# A nanobody against a Rhizobiaceae Clp protease subunit

The target is the proteolytic subunit of the ATP-dependent Clp protease from Rhizobiaceae. The site is a largely helical patch toward its C-terminus, where acidic and other polar side chains lie among hydrophobic ones and adjoining loops.

Target sequence: MATAYIYFGRPINLDTSTSFMKAVHTLMGQNGGKLSNGEPAYLWDTLRVSIASGGGDVVAGFALYNEMTSTDVTFHTHNAAAVDSVALLPFLAGIRRTASRYSGFLLHQMTWTFPFTGQTRTQIADVTGWLGNYDHVMAQVIAERTDISFDDAQLMMRNGANLTPQQALECGVIHAIENPTKPRDAATWQV

Starting nanobody: QVQLQESGGGLVQAGGSLRLSCAASGTTLRNYRAGWYRQAPGKEREFVATIWSKLLTLYADSVKGRFTISRDNAKNTVYLQMNSLKPEDTAVYYCAVGPRSVKEFEYWGQGTQVTVSS

Predicted structure:
Amino acid sequence: MATAYIYFGRPINLDTSTSFMKAVHTLMGQNGGKLSNGEPAYLWDTLRVSIASGGGDVVAGFALYNEMTSTDVTFHTHNAAAVDSVALLPFLAGIRRTASRYSGFLLHQMTWTFPFTGQTRTQIADVTGWLGNYDHVMAQVIAERTDISFDDAQLMMRNGANLTPQQALECGVIHAIENPTKPRDAATWQV
Amino acid sequence: QVQLQESGGGLVQAGGSLRLSCAASGTTLRNYRAGWYRQAPGKEREFVATIWSKLLTLYADSVKGRFTISRDNAKNTVYLQMNSLKPEDTAVYYCAVGPRSVKEFEYWGQGTQVTVSS
């Protein structure tokens, strides 16, 4: 079985999520083809994604999750240092999830940056509703992909839970603590 | 067959403390998460605390800072230390456990009464 390696070490936003999905689609387009010499051009049945990200834009994060879970490709995701907030979304899309010993996970509620200009009561209420909806869906994803219940996910997010790799293993955020060895000649892609 | 027996309930003055114990038999709790719930007369059963590990504990807002959940795997027992008790804490307290891979608690104790007088 062949594995292609992708490194995602950037904030989650429109540009980085688009670049990641372009890398995925490029690798998928190579699958099953042949090189000019007749050798198989691909053999990736698994994409291993190492992630080190503090999060970013919630819409881009959900777009990544939805796209990754809609493909026919198997994703293995790895926490290389930090998988925080919105970055949990592409991480949780992996069916096999791992973390390095010296890494961590941060769960917290979604945030909104207010401008310095005045805000009406209705504008504040709209933001509160928007944040509540995304907090709900994030807790739903956590509950669907891990051993954490929906209610516990909401409480962890409210409390700003920091999970060590051991704690992440205990609640099903990851399946193993390991530092995977990348073969020297392995195909690699950067986002 | 897994059985849970709560103990340590009773009558206590407001501001006092109680320690509830939940002893498990029929399995080892090593691979289980555990929790405490309570039910006051005429009310729905409500969440109090959950323990996933020594350092991964969760509390309801109404008890945070006053209650501490803990466990002793060697004694196969889960504890709830309740400090600064209020009349609002009066309820039957239930211990619950379930495998970490199962989101809902599979096993429940029969409950122990805690009554906080003013």
């Amino acid at each position: 079985m062949a594995t292609a390696y992708i490194y995602f070490g950037r904030p989650i936003n429109l540009d980085t999520s688009t670049s990641f999905m372009k890398a995925v689609h490029t690798l998928m387009g190579q699958n099953g083809g042949k090189l000019s010499n007749g050798e198989p051009a691909y053999l990736w049945d698994t994409l291993r994604v190492s992630i080190a990200s503090g999060g970013g834009d919630v819409v881009a994060g959900f777009a990544l999750y939805n796209e990754m879970t809609s493909t026919d490709v198997t994703f293995h995701t790895h926490n290389a240092a930090a998988v925080d907030s919105v970055a949990l979304l592409p991480f949780l899309a992996g069916i096999r999830r791992t973390a390095s010993r010296y890494s961590g996970f941060l769960l917290h509620q979604m945030t909104w940056t207010f401008p310095f200009t005045g805000q009406t009561r209705t504008q504040i209420a709209d933001v509160t509703g928007w944040l509540g909806n995304y907090d709900h869906v994030m807790a739903q994803v956590i509950a669907e992909r891990t051993d954490i219940s929906f209610d516990d996910a909401q409480l962890m997010m409210r409390n700003g839970a920091n999970l060590t790799p051991q704690q992440a293993l205990e609640c099903g955020v990851i399946h193993a603590i390991e530092n995977p060895t990348k073969p020297r000649d392995a195909a690699t892609w950067q986002v | 067959q897994v059985q849970l027996q709560e103990s340590g309930g009773g009558l206590v003055q407001a501001g006092g403390s109680l320690r509830l114990s939940c002893a498990a038999s029929g399995t080892t709790l090593r691979n289980y998460r555990a929790g405490w719930y309570r039910q006051a007369p005429g009310k729905e059963r409500e969440f109090v605390a959950t323990i996933w590990s020594k350092l991964l504990t969760l509390y309801a807002d109404s008890v945070k800072g006053r209650f501490t959940i803990s466990r002793d795997n060697a004694k196969n027992t889960v504890y709830l230390q309740m400090n600064s008790l209020k009349p609002e804490d009066t309820a039957v307290y239930y211990c619950a456990v379930g495998p970490r891979s199962v989101k809902e608690f599979e096993y429940w104790g029969q409950g122990t009464q805690v009554t906080v007088s003013s």

All structures and outcomes here are computational predictions, and none has been tested experimentally. Residues are numbered sequentially along each chain, with no antibody numbering scheme.

At the start, the nanobody's CDR2 lies across the site, with Trp52 and Ser53 hydrogen bonding to target Asp152 and Glu170, respectively, and Leu56 and Leu58 resting on target Met156. Lys103 of CDR3 reaches the target backbone at Ala143 and Thr146, while framework residues Phe47 and Lys64 meet target Leu155 and Asn159. Each step makes replacements in the working design, the best one so far, and is judged against it.

## CDR2 along target Asp152 and Gln167

The first step is Leu58Ile, in CDR2, where the leucine lies against target Asp152 and Met156. The result is a large predicted loss, and the nanobody can no longer be placed reliably. Size and hydrophobicity hardly change, so the position probably depends on leucine's shape, which branches farther from the backbone.

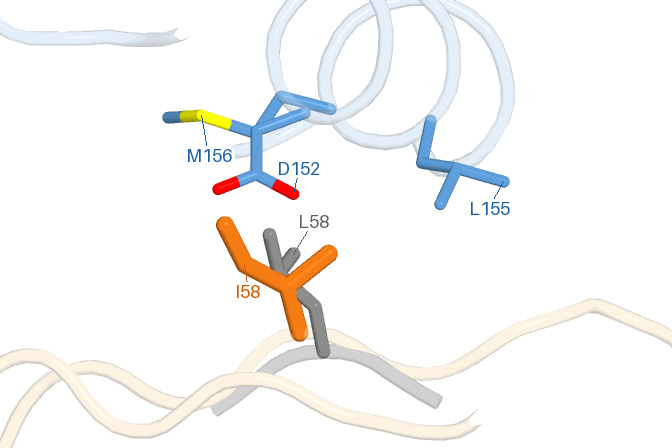
Leu58Ile beside target Asp152, Leu155 and Met156, with the old side chain in gray, the new one in orange and target residues in blue. These views use one predicted model apiece and draw its polar contacts as dashes; a bond that most other predictions lack is treated as absent in the text.

Thr50Val replaces a CDR2 threonine that only grazes target Asp152. This too brings a large predicted loss, with no dependable binding orientation. So slight a contact does not explain the result, though the hydroxyl may suit the nearby carboxylate or help support the loop.

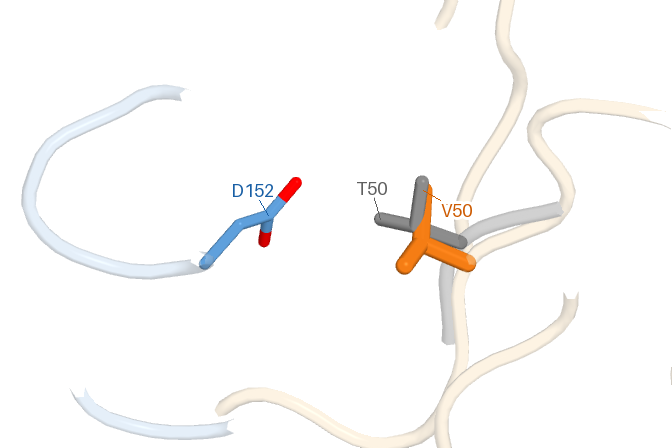
Thr50Val beside target Asp152.

Next comes Leu55Thr, at a CDR2 position that hydrogen bonds to target Gln167 through its backbone. It gives a predicted gain and enters the working design. Threonine keeps the backbone bond and adds a side-chain hydrogen bond to the same glutamine, which likely makes better use of this polar spot than leucine can.

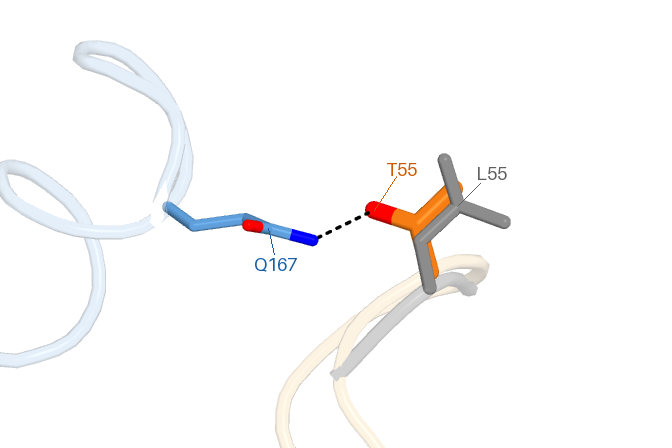
Leu55Thr beside target Gln167.

## The Met156 patch and the neighbouring target loop

Leu58Ile now comes together with Lys103Met in CDR3. The leucine covers target Asp152, Leu155 and Met156, while the lysine bonds to the backbone of target Ala143 and Thr146 and leans on Ala143, Ile148 and Ser149. A large predicted loss follows, leaving the complex poorly defined. Methionine cannot donate lysine's hydrogen bonds, but Leu58Ile is already damaging alone, so the cost of Lys103Met is unknown.

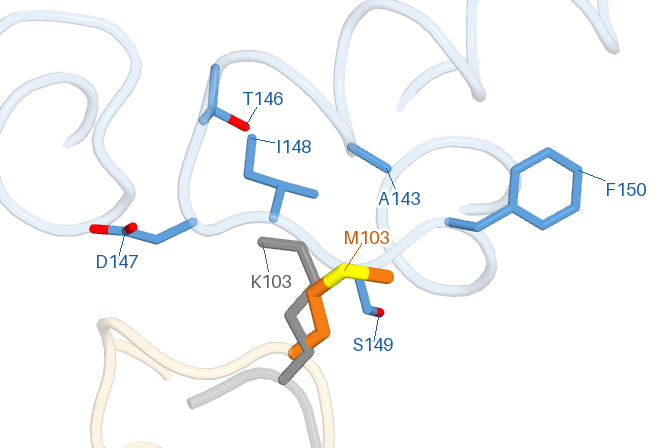
Lys103Met with target Ala143 and the stretch from Thr146 to Phe150.

The next step spans the CDRs with Arg33Pro, Leu56Phe and Arg100Trp. Arg33 in CDR1 has no consistent contact, Leu56 sits against target Met156 and Gln167, and Arg100 in CDR3 brushes target Asp147 and Glu170. The predicted loss is large, and no convincing placement emerges. Proline could distort the backbone, or either aromatic ring could crowd the interface, but these effects cannot be separated.

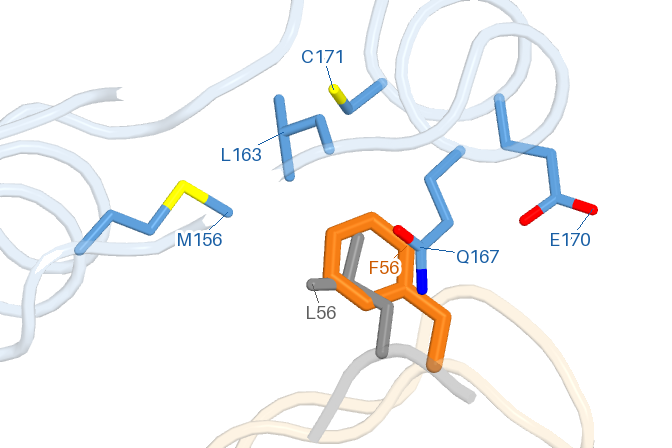
Leu56Phe among target Met156, Leu163, Gln167, Glu170 and Cys171.

Leu58Arg changes the leucine over target Asp152, Leu155 and Met156. It produces a large predicted loss, and the nanobody's position becomes uncertain. A nearby aspartate might seem to invite arginine, but together with the isoleucine result this suggests that a close hydrophobic fit matters more than opposite charge.

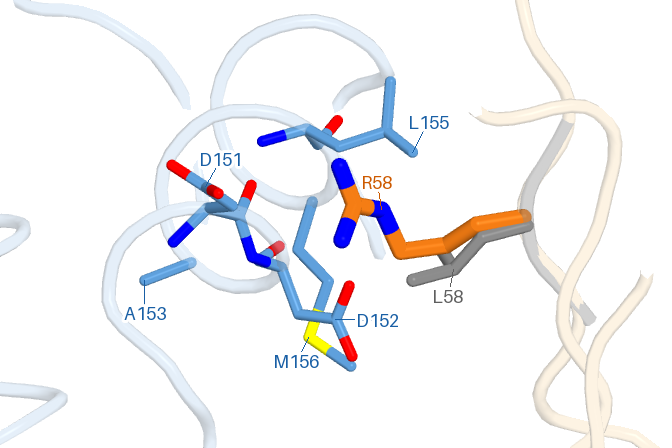
Leu58Arg laid onto the earlier design's pose, near target Asp152, Leu155 and Met156.

Leu56Ile alters the other CDR2 leucine, which contacts target Met156 and Gln167. The outcome is a predicted loss. Isoleucine retains Gln167 but gives up Met156. Elsewhere, binder Thr55 loses its backbone bond to Gln167, and binder Lys103 comes off target Ile148. Branching next to the backbone probably shortens the side chain's useful reach and shifts the loop.

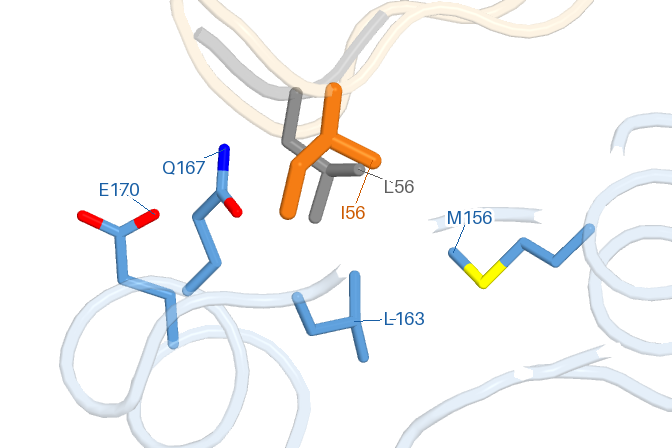
Leu56Ile with target Met156, Leu163, Gln167 and Glu170.

## The CDR2 turn and target Glu170

Trp52Tyr and Ser53Gly are made together, in a working design that still carries only Leu55Thr. The tryptophan rests on target Asp147, Ile148, Glu170 and Cys171 and hydrogen bonds to Asp152, while the serine bonds to Glu170. The pair yields a large predicted gain, and both are kept.

Tyr52 packs against target Ile148, Asp152, Glu170 and Cys171, and hydrogen bonds to both Asp152 and the backbone of Ser149. Gly53 scarcely meets Glu170, but that glutamate now bonds to the backbones of binder Lys54 and Thr55 and to the Thr55 hydroxyl. The smaller ring and flexible glycine may let the turn settle around the carboxylate, although neither replacement can be credited alone.

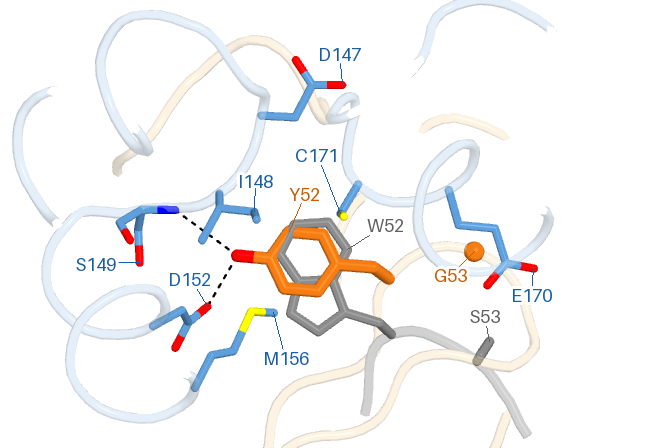
Trp52Tyr and Ser53Gly with target residues including Ile148, Ser149, Asp152, Glu170 and Cys171.

Gly53Tyr, Lys54Leu and Tyr59Trp follow, all in CDR2. Gly53 lightly touches target Glu170, Lys54 bonds to it through the backbone, and Tyr59 skims target Leu155. Together they give a predicted loss. Tyr53 and Leu54 both press on Glu170, the backbone bond survives, and Trp59 only brushes target Leu155 and Asn159. Despite some added packing elsewhere, binder Tyr52 loses target Ile148 and its bond to Ser149, and binder Thr55 no longer packs against Glu170. The added bulk may displace more valuable contacts.

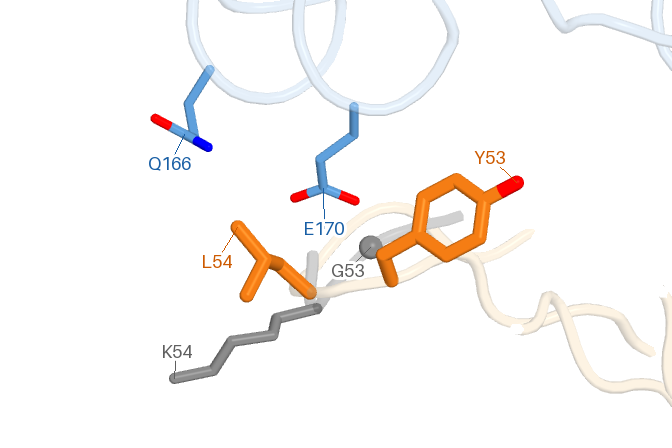
Lys54Leu and Gly53Tyr beside target Gln166 and Glu170.

Another step combines Thr55Arg, Leu56Tyr and Lys103Tyr. Thr55 hydrogen bonds to target Glu170, as does the backbone of Leu56, whose side chain now nestles among target Met156, Leu163, Gln167 and Cys171. Lys103 holds the backbone of target Ala143 and Thr146 and rests on Ile148. The prediction is a large loss, with no reliable arrangement of the partners. All the new side chains are bulkier and occupy engaged positions, so any could be responsible.

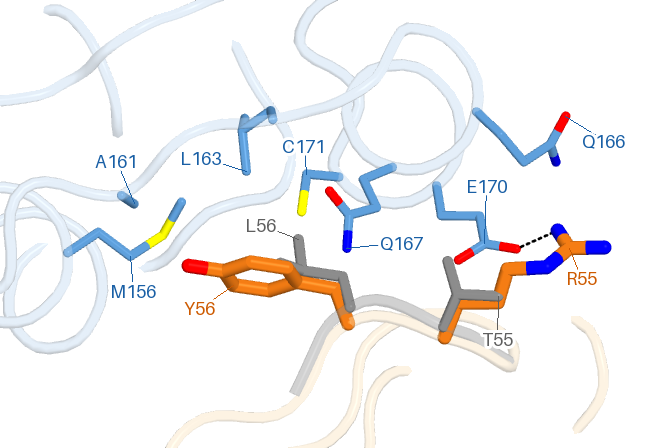
Leu56Tyr and Thr55Arg with target residues including Met156, Leu163, Gln167, Glu170 and Cys171.

## CDR3 and the target's Asp147 loop

Arg33Val, Lys54Asn and Gly98Arg change a residue in each CDR. Arg33 grazes target Asp147, Ser149 and Asp152, Lys54 has its backbone bond to Glu170, and Gly98 makes no lasting contact. This is a predicted gain, and all three join the working design.

Arg98 hydrogen bonds to the backbone of target Asp147, and binder Lys103 now packs against that residue too. Val33 has no regular contact, and Asn54 preserves the backbone bond. Arginine's reach from position 98 is a plausible explanation, perhaps helped by room freed at position 33, but the step does not isolate it.

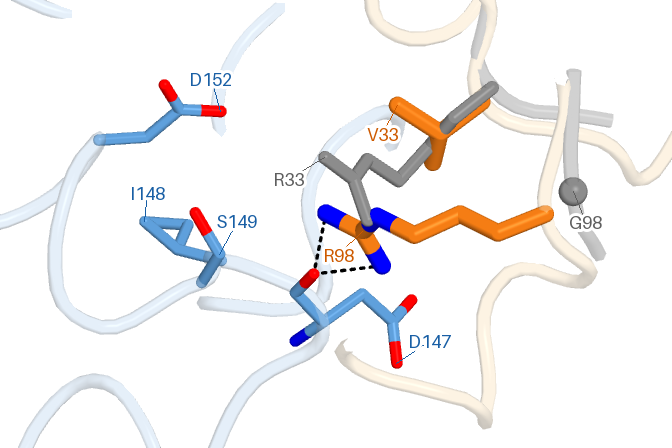
Gly98Arg and Arg33Val with target Asp147, Ile148, Ser149 and Asp152.

## Around target Glu170 and Asp152

Thr55Ser is paired with Tyr59Asp. Thr55 bonds through its backbone to target Gln167 and Glu170, and its side chain both bonds to and rests on Glu170. Tyr59 just reaches target Leu155. The prediction is essentially unchanged, so the working design stays as it is. Serine keeps threonine's hydrogen bonds without its packing, Asp59 remains marginal, and binder Leu56 loses its backbone bond to Glu170. The hydroxyl at position 55 seems to matter more than the methyl group.

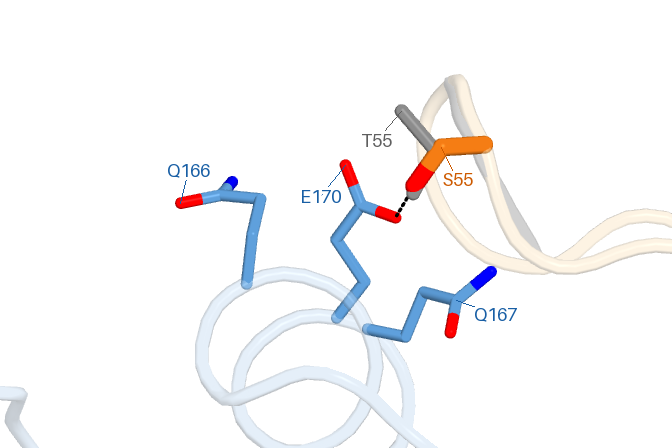
Thr55Ser beside target Gln166, Gln167 and Glu170.

Tyr52Glu comes with Gly53Tyr. Tyr52 lies on target Ile148, Asp152 and Cys171 and bonds to Ser149 and Asp152, while Gly53 sits at the edge of Glu170. The predicted loss is large, and the binding geometry is no longer well defined. Glutamate removes the ring and brings negative charge to an acidic surface, a likely penalty that bulk at position 53 may compound.

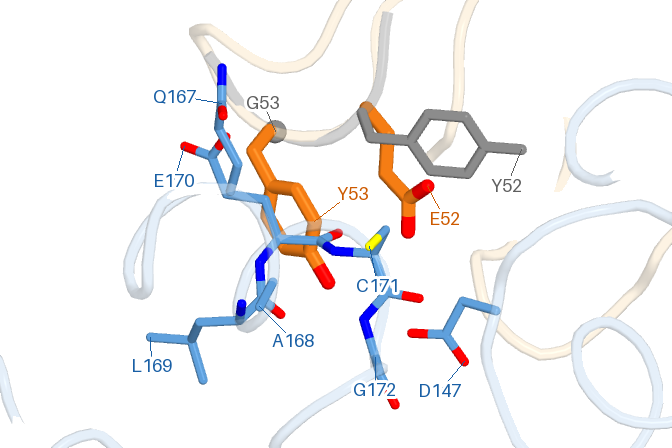
Tyr52Glu and Gly53Tyr laid onto the earlier design's pose, with target Asp147 and Gln167 through Gly172.

Thr55Lys, Leu56Phe and Arg100Tyr are tried together. Thr55 bonds to target Gln167 and Glu170, and Leu56 covers Met156, Leu163, Gln167 and Cys171. Arg100 by now lies against target Asp147 and Glu170, forming a salt bridge with Asp147 and bonding to the backbone of Leu169 and Glu170. A predicted loss results.

Phe56 keeps leucine's contacts, whereas Lys55 only grazes Glu170 and Tyr100 merely rests on Asp147. The missing polar interactions at positions 55 and 100 are thus the likelier cause, though phenylalanine is never tested alone.

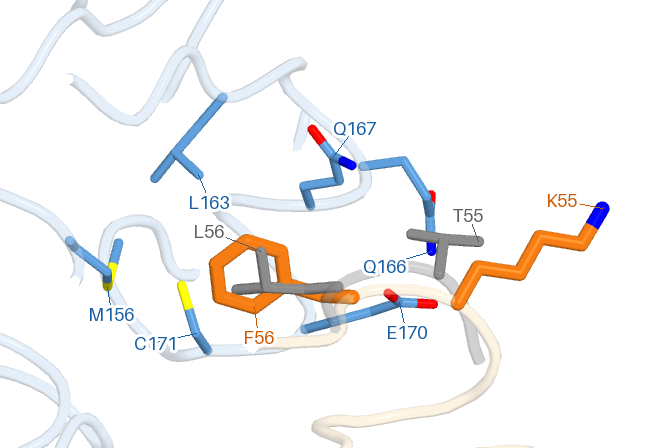
Leu56Phe and Thr55Lys with target residues including Met156, Leu163, Gln167 and Glu170.

Thr50Glu, Gly53Tyr and Asn54Tyr all fall in CDR2. Thr50 now sits against target Asp152, Gly53 brushes Glu170, and Asn54 bonds to Glu170 through its backbone. The step ends in a large predicted loss. Glu50 puts negative charge beside Asp152, and both tyrosines lean on Glu170, with the backbone bond from position 54 gone.

Binder Arg98 gains a salt bridge to Asp152, but binder Tyr52 loses its bond to target Ser149, and Thr55 and Leu56 lose packing against target Glu170 and Leu163, respectively. Charge repulsion and a crowded turn probably both contribute.

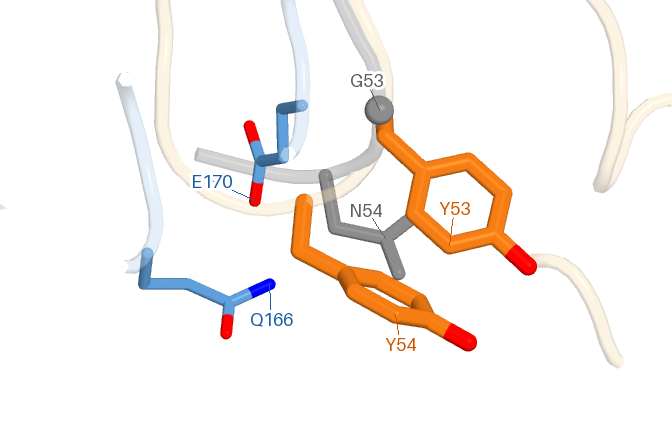
Asn54Tyr and Gly53Tyr beside target Gln166 and Glu170.

## The whole interface

The best design carries Arg33Val, Trp52Tyr, Ser53Gly, Lys54Asn, Leu55Thr and Gly98Arg. It shows a large predicted gain over the start, and its interface is modelled with confidence.

Final nanobody: QVQLQESGGGLVQAGGSLRLSCAASGTTLRNYVAGWYRQAPGKEREFVATIYGNTLTLYADSVKGRFTISRDNAKNTVYLQMNSLKPEDTAVYYCAVRPRSVKEFEYWGQGTQVTVSS

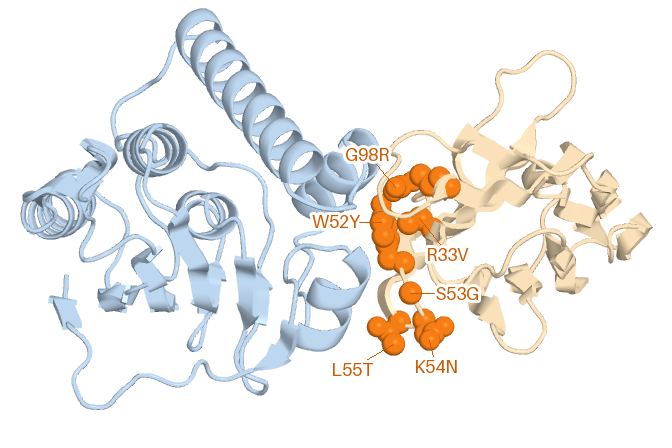
The final complex, with the target in pale blue, the binder in pale orange and side chains that differ from the start as orange spheres.

The predictions favor a binder whose CDR2 combines fitted hydrophobic side chains with a compact, hydrogen-bonding turn. Leucines at 56 and 58 cover target Met156. Tyrosine at 52, introduced with glycine at 53, engages target Ser149 and Asp152, while a small hydroxyl side chain at 55 and the backbone from 54 to 56 hold target Glu170.

In CDR3, the favored design uses long, basic side chains (Arg98, Arg100 and Lys103) to reach target Asp147 and exposed backbone, though none is tested alone. The framework adds Phe47 against target Leu155 and a salt bridge from Asp61 to target Arg158.

The predictions disfavor isoleucine at 56 or 58, arginine at 58 and valine at 50. With less certainty, because they appear only in combinations, they also argue against glutamate at 50 or 52, bulky residues at 53 and 54, long basic residues at 55, and giving up the positive charges at 100 and 103.